Variants of a minibinder against a CarD-like/TRCF RNAP-interacting domain

The target was the CarD-like/TRCF RNAP-interacting domain-containing protein from Eubacteriales.

Target sequence: MYQAGEFIVYGTNSVCRVESIGKPPFETEEDKLYYTLVPVTGTETIYIPTDSPVFTRPVISREKAEELINSIPDIEEDHFVCHSVRMANEHYQAALQSHDCEELVQLIKTVYAKSRRHGRRVSQVDQRYRKRAEELLNSELSVALGIPLKEVPAYINQRIGKLEKKTAKKTAE

Starting binder, the first parent: QPPRTAAERLRRRLGRLTADHPEATIRVHRADGIRFIRAEVGATVFRLDVDEGRAAAGDPTPEEEGLRALAAFRRRLAQ

Predicted complex (target, then binder):
Amino acid sequence: MYQAGEFIVYGTNSVCRVESIGKPPFETEEDKLYYTLVPVTGTETIYIPTDSPVFTRPVISREKAEELINSIPDIEEDHFVCHSVRMANEHYQAALQSHDCEELVQLIKTVYAKSRRHGRRVSQVDQRYRKRAEELLNSELSVALGIPLKEVPAYINQRIGKLEKKTAKKTAE
Amino acid sequence: QPPRTAAERLRRRLGRLTADHPEATIRVHRADGIRFIRAEVGATVFRLDVDEGRAAAGDPTPEEEGLRALAAFRRRLAQ
């Protein structure tokens, strides 16, 4: 049971703040409680039952967010091969439905790696899922780190840059 | 007893939708006298834009349009 003021991941749709627990603005059967969710991006209010079967979890902690960012260079690209849009959708959708930040990072890195390889072009499907994964990841990291959404990519790049400089120094000894 | 207004009927229909489909997501946007309602059940999406100040005499109200659209949406879910 979440409390008002908590931030949660709701399905594959959004990162939300729990605004309240109570009655929704539509008629329901007696005593059924709803979360009122406010996405961190956008202007919509979401109403779900407190016993909704849709996946939810708390936003990761600041400590977990920092660990994730530090691990980004070590997360391996996915080398899946598919011959249809259907198979690509299924593959990417499985990653989104894992509700796991590492899976989002892997998806993003995989599409980026495709754009650099000879003989391969990034499809519109690849770009759509990469953008979606970035939106979800950056929204969650913004909340976890306590920084504005627009600053998240720069924060990640600065942290990765510092890690690469430390690795280069050790190798050079 | 007075008959239910279209707005009251719409609220009841939305409530029934969420009772029949507990996975449904109801989104409501409020800005400057305009409200839209979006219901998502799996991949099936319904959207109604409600302009509370725009109904002309003789035209369906936004709530009346919403009742028709929601009925169509519920038929699609039954397929």

Nothing was measured in a laboratory: all structures were predicted, and each effect was judged by computation.

1. The first variant changed G to K at position 15, in the binder's first helix, and R to T at position 27, in its first strand. G15 had grazed target F26 and E27, while R27 had lain against target I46 and formed a salt bridge with target E44. The predicted verdict was worse binding, and the parent was kept. The variant could not be placed reliably on the target. Crowding by lysine or loss of the salt bridge may have been responsible.

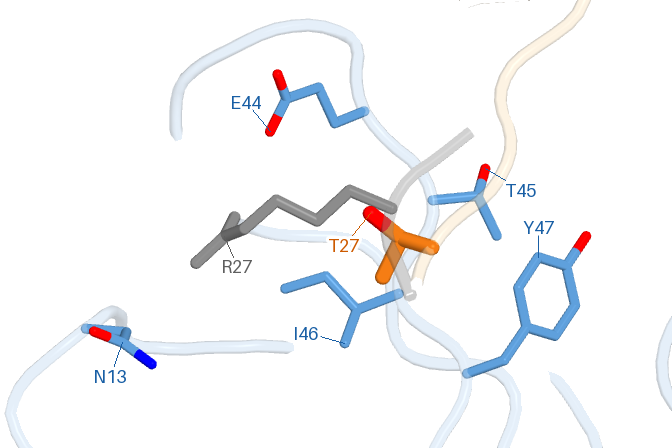
R to T at binder position 27, with the old side chain gray, the new one orange, and target residues including E44 and I46 blue. In every panel, a dashed line is a polar contact in that particular model; the discussion ignores those that don't recur across predictions.

2. R was changed to D at position 12, in the first helix, where arginine had formed a salt bridge with target E27. The variant gained greatly in predicted affinity and became the parent. D12 packed against target F26 and E27 and hydrogen-bonded to the E27 backbone, while binder R16 took over the salt bridge. Binder R11 moved its hydrogen bond from target E27 to P25, and binder L14 and T18 lost their packing on target F26. The new arrangement apparently outweighed the repulsion expected between neighbouring acids.

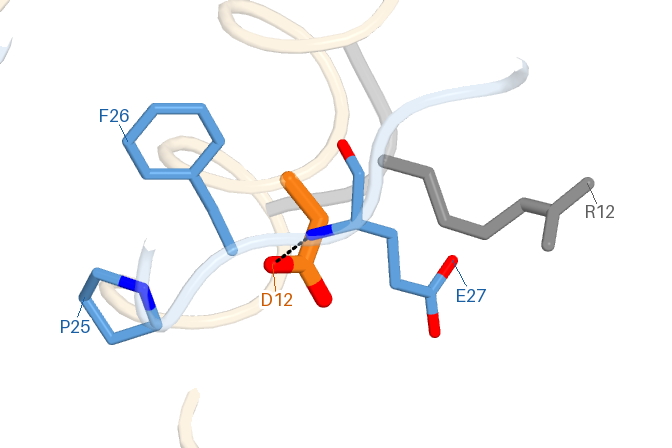
R to D at binder position 12, with target P25, F26 and E27.

3. R was changed to W at position 30, in the first strand. The arginine had touched target V38, T43 and E44 and hydrogen-bonded to the target backbone at P39, G42 and T43. With this mutation, contact was predicted to weaken sharply, so the parent stayed. No dependable bound structure emerged. A bulky indole probably could not reproduce the multiple hydrogen bonds of a flexible arginine.

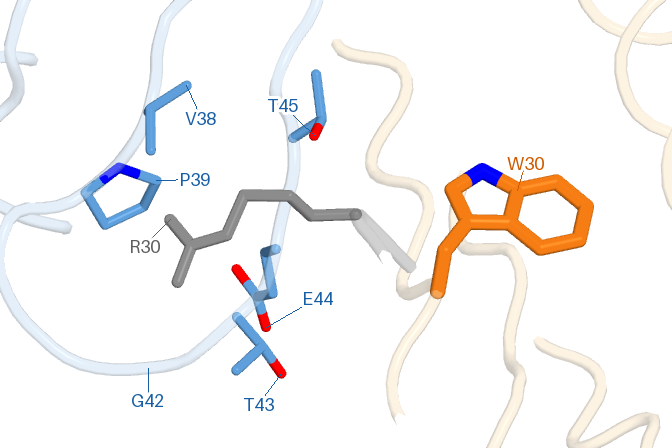
R to W at binder position 30, with target V38, P39, G42, T43 and E44.

4. This variant combined R to S at position 16 with E to Y at position 23, in the loop after the first helix. R16 had paired with target E27, and E23 had rested on target P53. Computed binding was severely impaired, and neither mutation was retained. The binder's placement was uncertain. Serine could not supply a salt bridge, although the larger, uncharged loop residue may also have contributed.

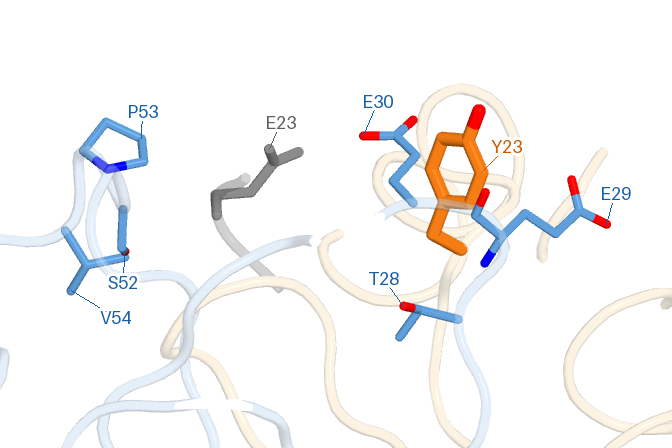
E to Y at binder position 23, with target S52, P53 and V54.

5. Three mutations came together: D to T at position 12, I to V at position 26 and R to P at position 27. D12 had contacted target F26 and E27, I26 had packed against target F26 and Y47 and paired with the Y47 backbone, and R27 had engaged target E44 and I46. The computed verdict was much worse binding, leaving the parent in place. No reliable complex was obtained. Proline lacks an amide hydrogen and may have distorted the strand, but its effect was not isolated.

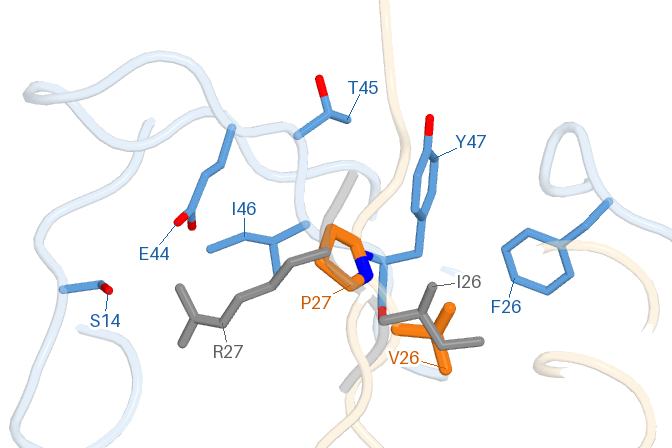
I to V at binder position 26 and R to P at position 27, with target F26, E44, I46 and Y47.

6. The mutations were E to K at position 23, A to R at position 24 and, in the second strand, F to V at position 36. E23 had touched target P53, A24 had brushed target Y47, I48 and P49, and F36 had leaned on target E44. The variant lost much of its predicted affinity and was set aside. Its contacts could not be assigned with confidence. Charge reversal, crowding at position 24 and loss of aromatic packing were all plausible causes.

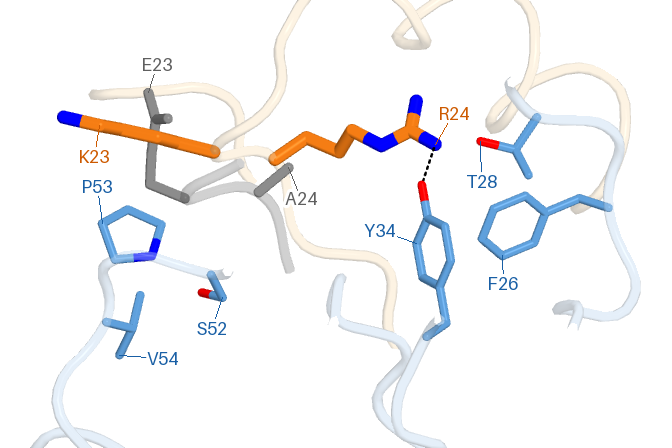
E to K at binder position 23 and A to R at position 24, with target F26, Y34 and P53.

7. D to E at position 12 was paired with E to K at position 23. D12 had hydrogen-bonded to the backbone of target E27, and E23 had packed against target P53. With both applied, contact was expected to weaken greatly, and the parent was kept. The binding geometry was unresolved. Glutamate may have been too long for the backbone contact, or lysine, shared with variant 6, may have suited the loop poorly.

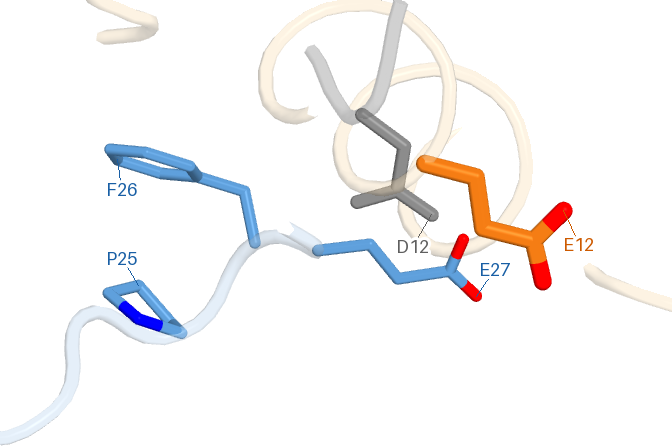
D to E at binder position 12, with target P25, F26 and E27.

8. This variant carried R to K at position 11, H to R at position 29 and G to R at position 53. R11 had touched target P25 and F26, H29 had hydrogen-bonded to target T43, and G53, in the second helix, had made no lasting contact. Predicted binding was improved, and all three mutations entered the parent. K11 packed against target F26 and formed a backbone hydrogen bond with target E27, R29 lay along target T43 and E44, and R53 had no stable partner. Binder L14 and T18 regained target F26 as D12 left it, binder R4 replaced R16 in the salt bridge, and binder A19 lost a hydrogen bond to target K32. Fuller packing around F26, or a positive charge near E44, may have helped.

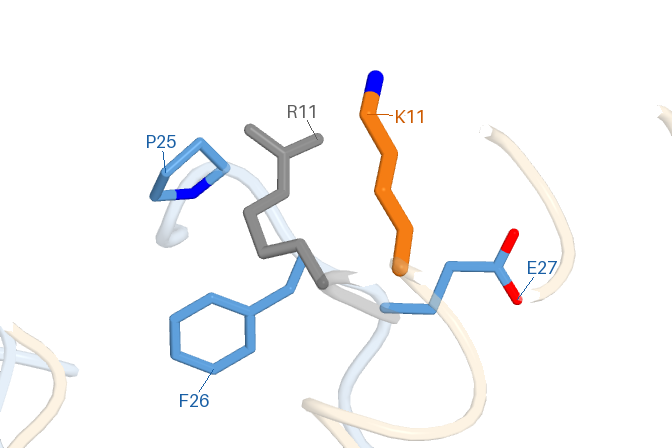
R to K at binder position 11, with target P25, F26 and E27.

9. In the first helix, K was changed to L at position 11 and L to M at position 14. Both old residues had packed against target F26, and K11 had also bonded to the target E27 backbone. The variant gained substantially in modelled affinity and became the parent. L11 still touched target F26, whereas M14 made no persistent contact and binder T18 released target F26 and Y34. Binder D12 and R16 both packed against target E27, with D12 again bonding to its backbone. Leucine plausibly suited the aromatic ring better than lysine, though methionine might have helped reposition the helix.

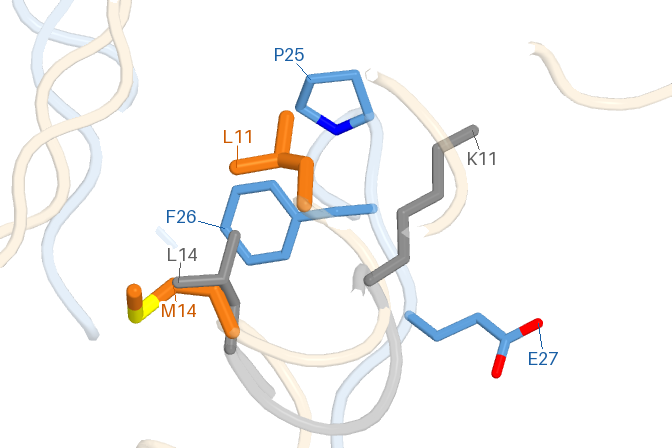
K to L at binder position 11 and L to M at position 14, with target P25, F26 and E27.

10. In the loop, P was changed to D at position 22 and E to R at position 23. Both had touched target P53, and P22 had also contacted target D51 and made a backbone hydrogen bond to target S52. The predicted verdict was far worse binding, and the parent stood. Both new residues reached P53, but the D51 and S52 contacts disappeared. Replacing a rigid proline with an acid near target D51 was one likely cost.

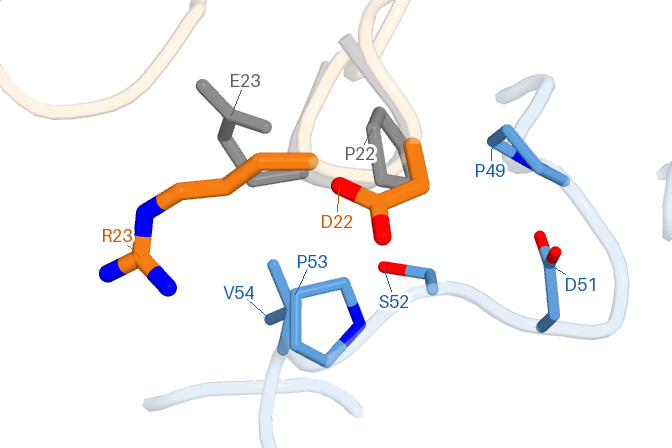
P to D at binder position 22 and E to R at position 23, with target D51, S52 and P53.

11. The mutations were R to N at position 16, A to V at position 24 and V to W at position 28. R16 had formed a salt bridge with target E27, A24 had skimmed target Y10 and Y47 to P49, and V28 had contacted target Y47 and the T45 backbone. The variant lost heavily in predicted affinity and was dropped. W28 kept valine's contacts and V24 grazed target P49, but N16 shifted to target T28 and E29, and binder D20 approached target E30. The lost salt bridge and this new pairing of like charges may explain the decline.

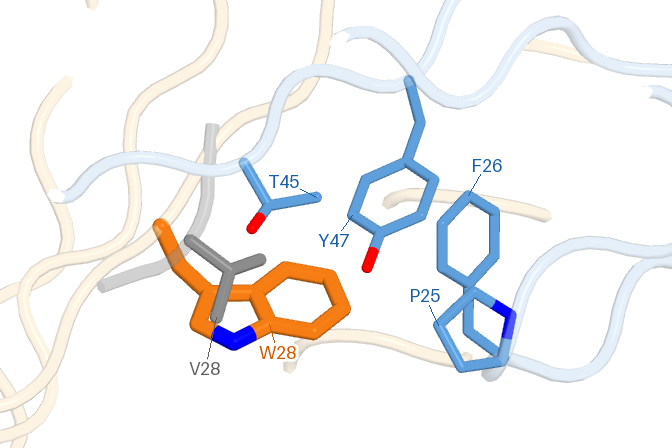
V to W at binder position 28, with target F26, T45 and Y47.

12. This variant changed D to K at position 12, G to R at position 15 and E to V at position 23. D12 had engaged target E27, G15 had lightly touched target F26 to T28, and E23 had rested on target P53. With these applied, contact was predicted to weaken markedly, so the parent remained. No trustworthy placement was found. As in variant 1, a long side chain at position 15 may have held the helix off the target.

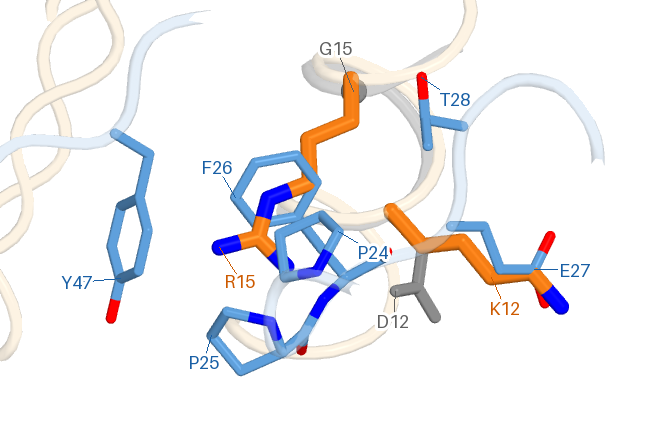
D to K at binder position 12 and G to R at position 15, with target F26, E27 and T28.

13. D to N at position 20 was combined with E to D at position 23 and R to E at position 75. D20 had grazed target E29, E23 had touched target P53, and R75, in the third helix, had lacked a steady contact. Predicted binding was roughly preserved, and the parent was kept. N20 and D23 made the same contacts as their predecessors, and E75 gained none. A shorter acid therefore seemed sufficient at position 23.

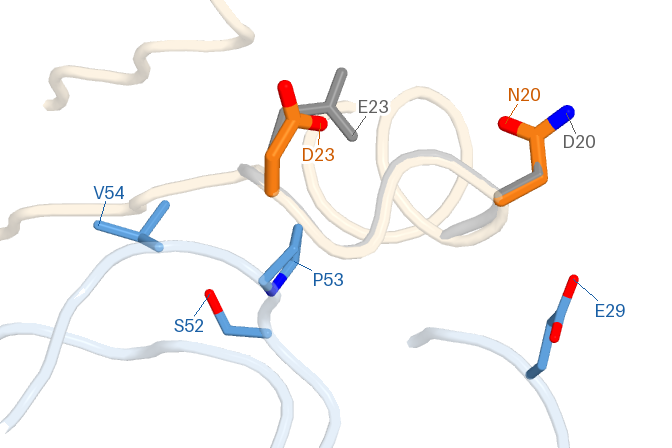
D to N at binder position 20 and E to D at position 23, with target E29 and P53.

14. P to D at position 22 was paired with V to A at position 28. P22 had contacted target D51 to P53, and V28 had packed against target Y47 while pairing with the T45 backbone. The computed verdict was much poorer binding, and neither mutation was carried forward. The bound arrangement was uncertain. Together with variant 10, this suggested a role for the proline, although alanine would also offer Y47 less surface.

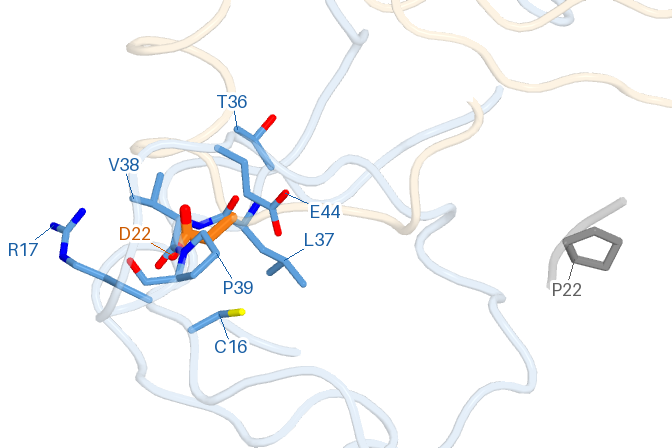
P to D at binder position 22, with target residues including R17, V38 and P39.

15. The mutations were R to L at position 4, D to I at position 12 and A to L at position 24. R4, near the N terminus, had brushed target P25 and F26, D12 had bonded to the target E27 backbone, and A24 had skimmed target Y10 and Y47 to P49. The variant lost a great deal of predicted affinity, and the parent was retained. L4 made no stable contact and L24 only glancing ones. I12 packed against target F26 and E27 without the hydrogen bond, and binder R16 lost its salt bridge, suggesting that nonpolar packing could not replace these polar interactions.

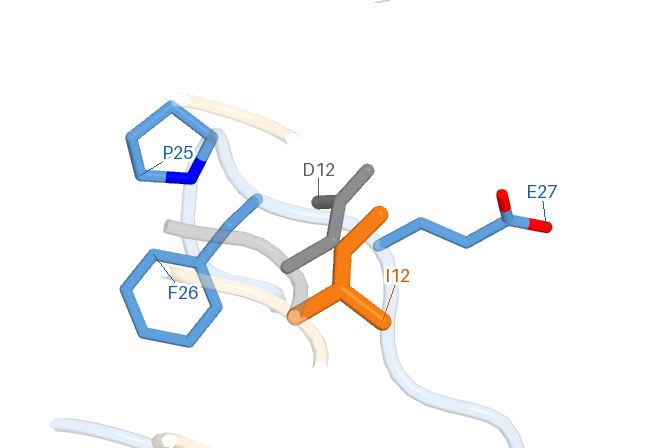
D to I at binder position 12, with target P25, F26 and E27.

Variant 9 was the best design overall, with predicted binding far better than that of the starting binder. It carried R to L at position 11, R to D at position 12, L to M at position 14, H to R at position 29 and G to R at position 53.

Final sequence: QPPRTAAERLLDRMGRLTADHPEATIRVRRADGIRFIRAEVGATVFRLDVDERRAAAGDPTPEEEGLRALAAFRRRLAQ

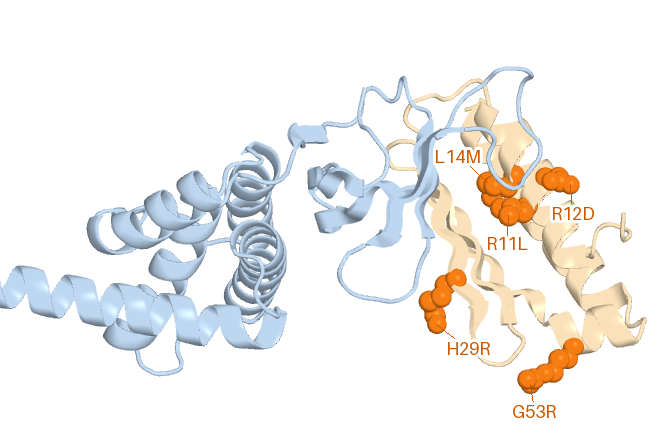
The final complex, with the target pale blue, the binder pale orange and side chains differing from the start as orange spheres.

The predictions favored a binder that engaged target F26 and E27 with its first helix, using nonpolar L11, a short acid at position 12 for the E27 backbone, and R16 for the E27 charge. Of the retained mutations, only D12 was tested alone. They also favored a strand in which hydrophobic I26 and V28 paired with the backbone of target Y47 and T45, T25 hydrogen-bonded to target Y10, and R27 and R29 lay against target E44. In the connecting loop, the favored residues were P22 and an acid at position 23, both resting on target P53. The predictions disfavored tryptophan in place of binder R30. Less certainly, because these mutations came in combinations, they disfavored long basic residues at position 15, larger residues at position 24, loss of the acid at position 23, and replacement of D12, R16, P22, R27 or V28.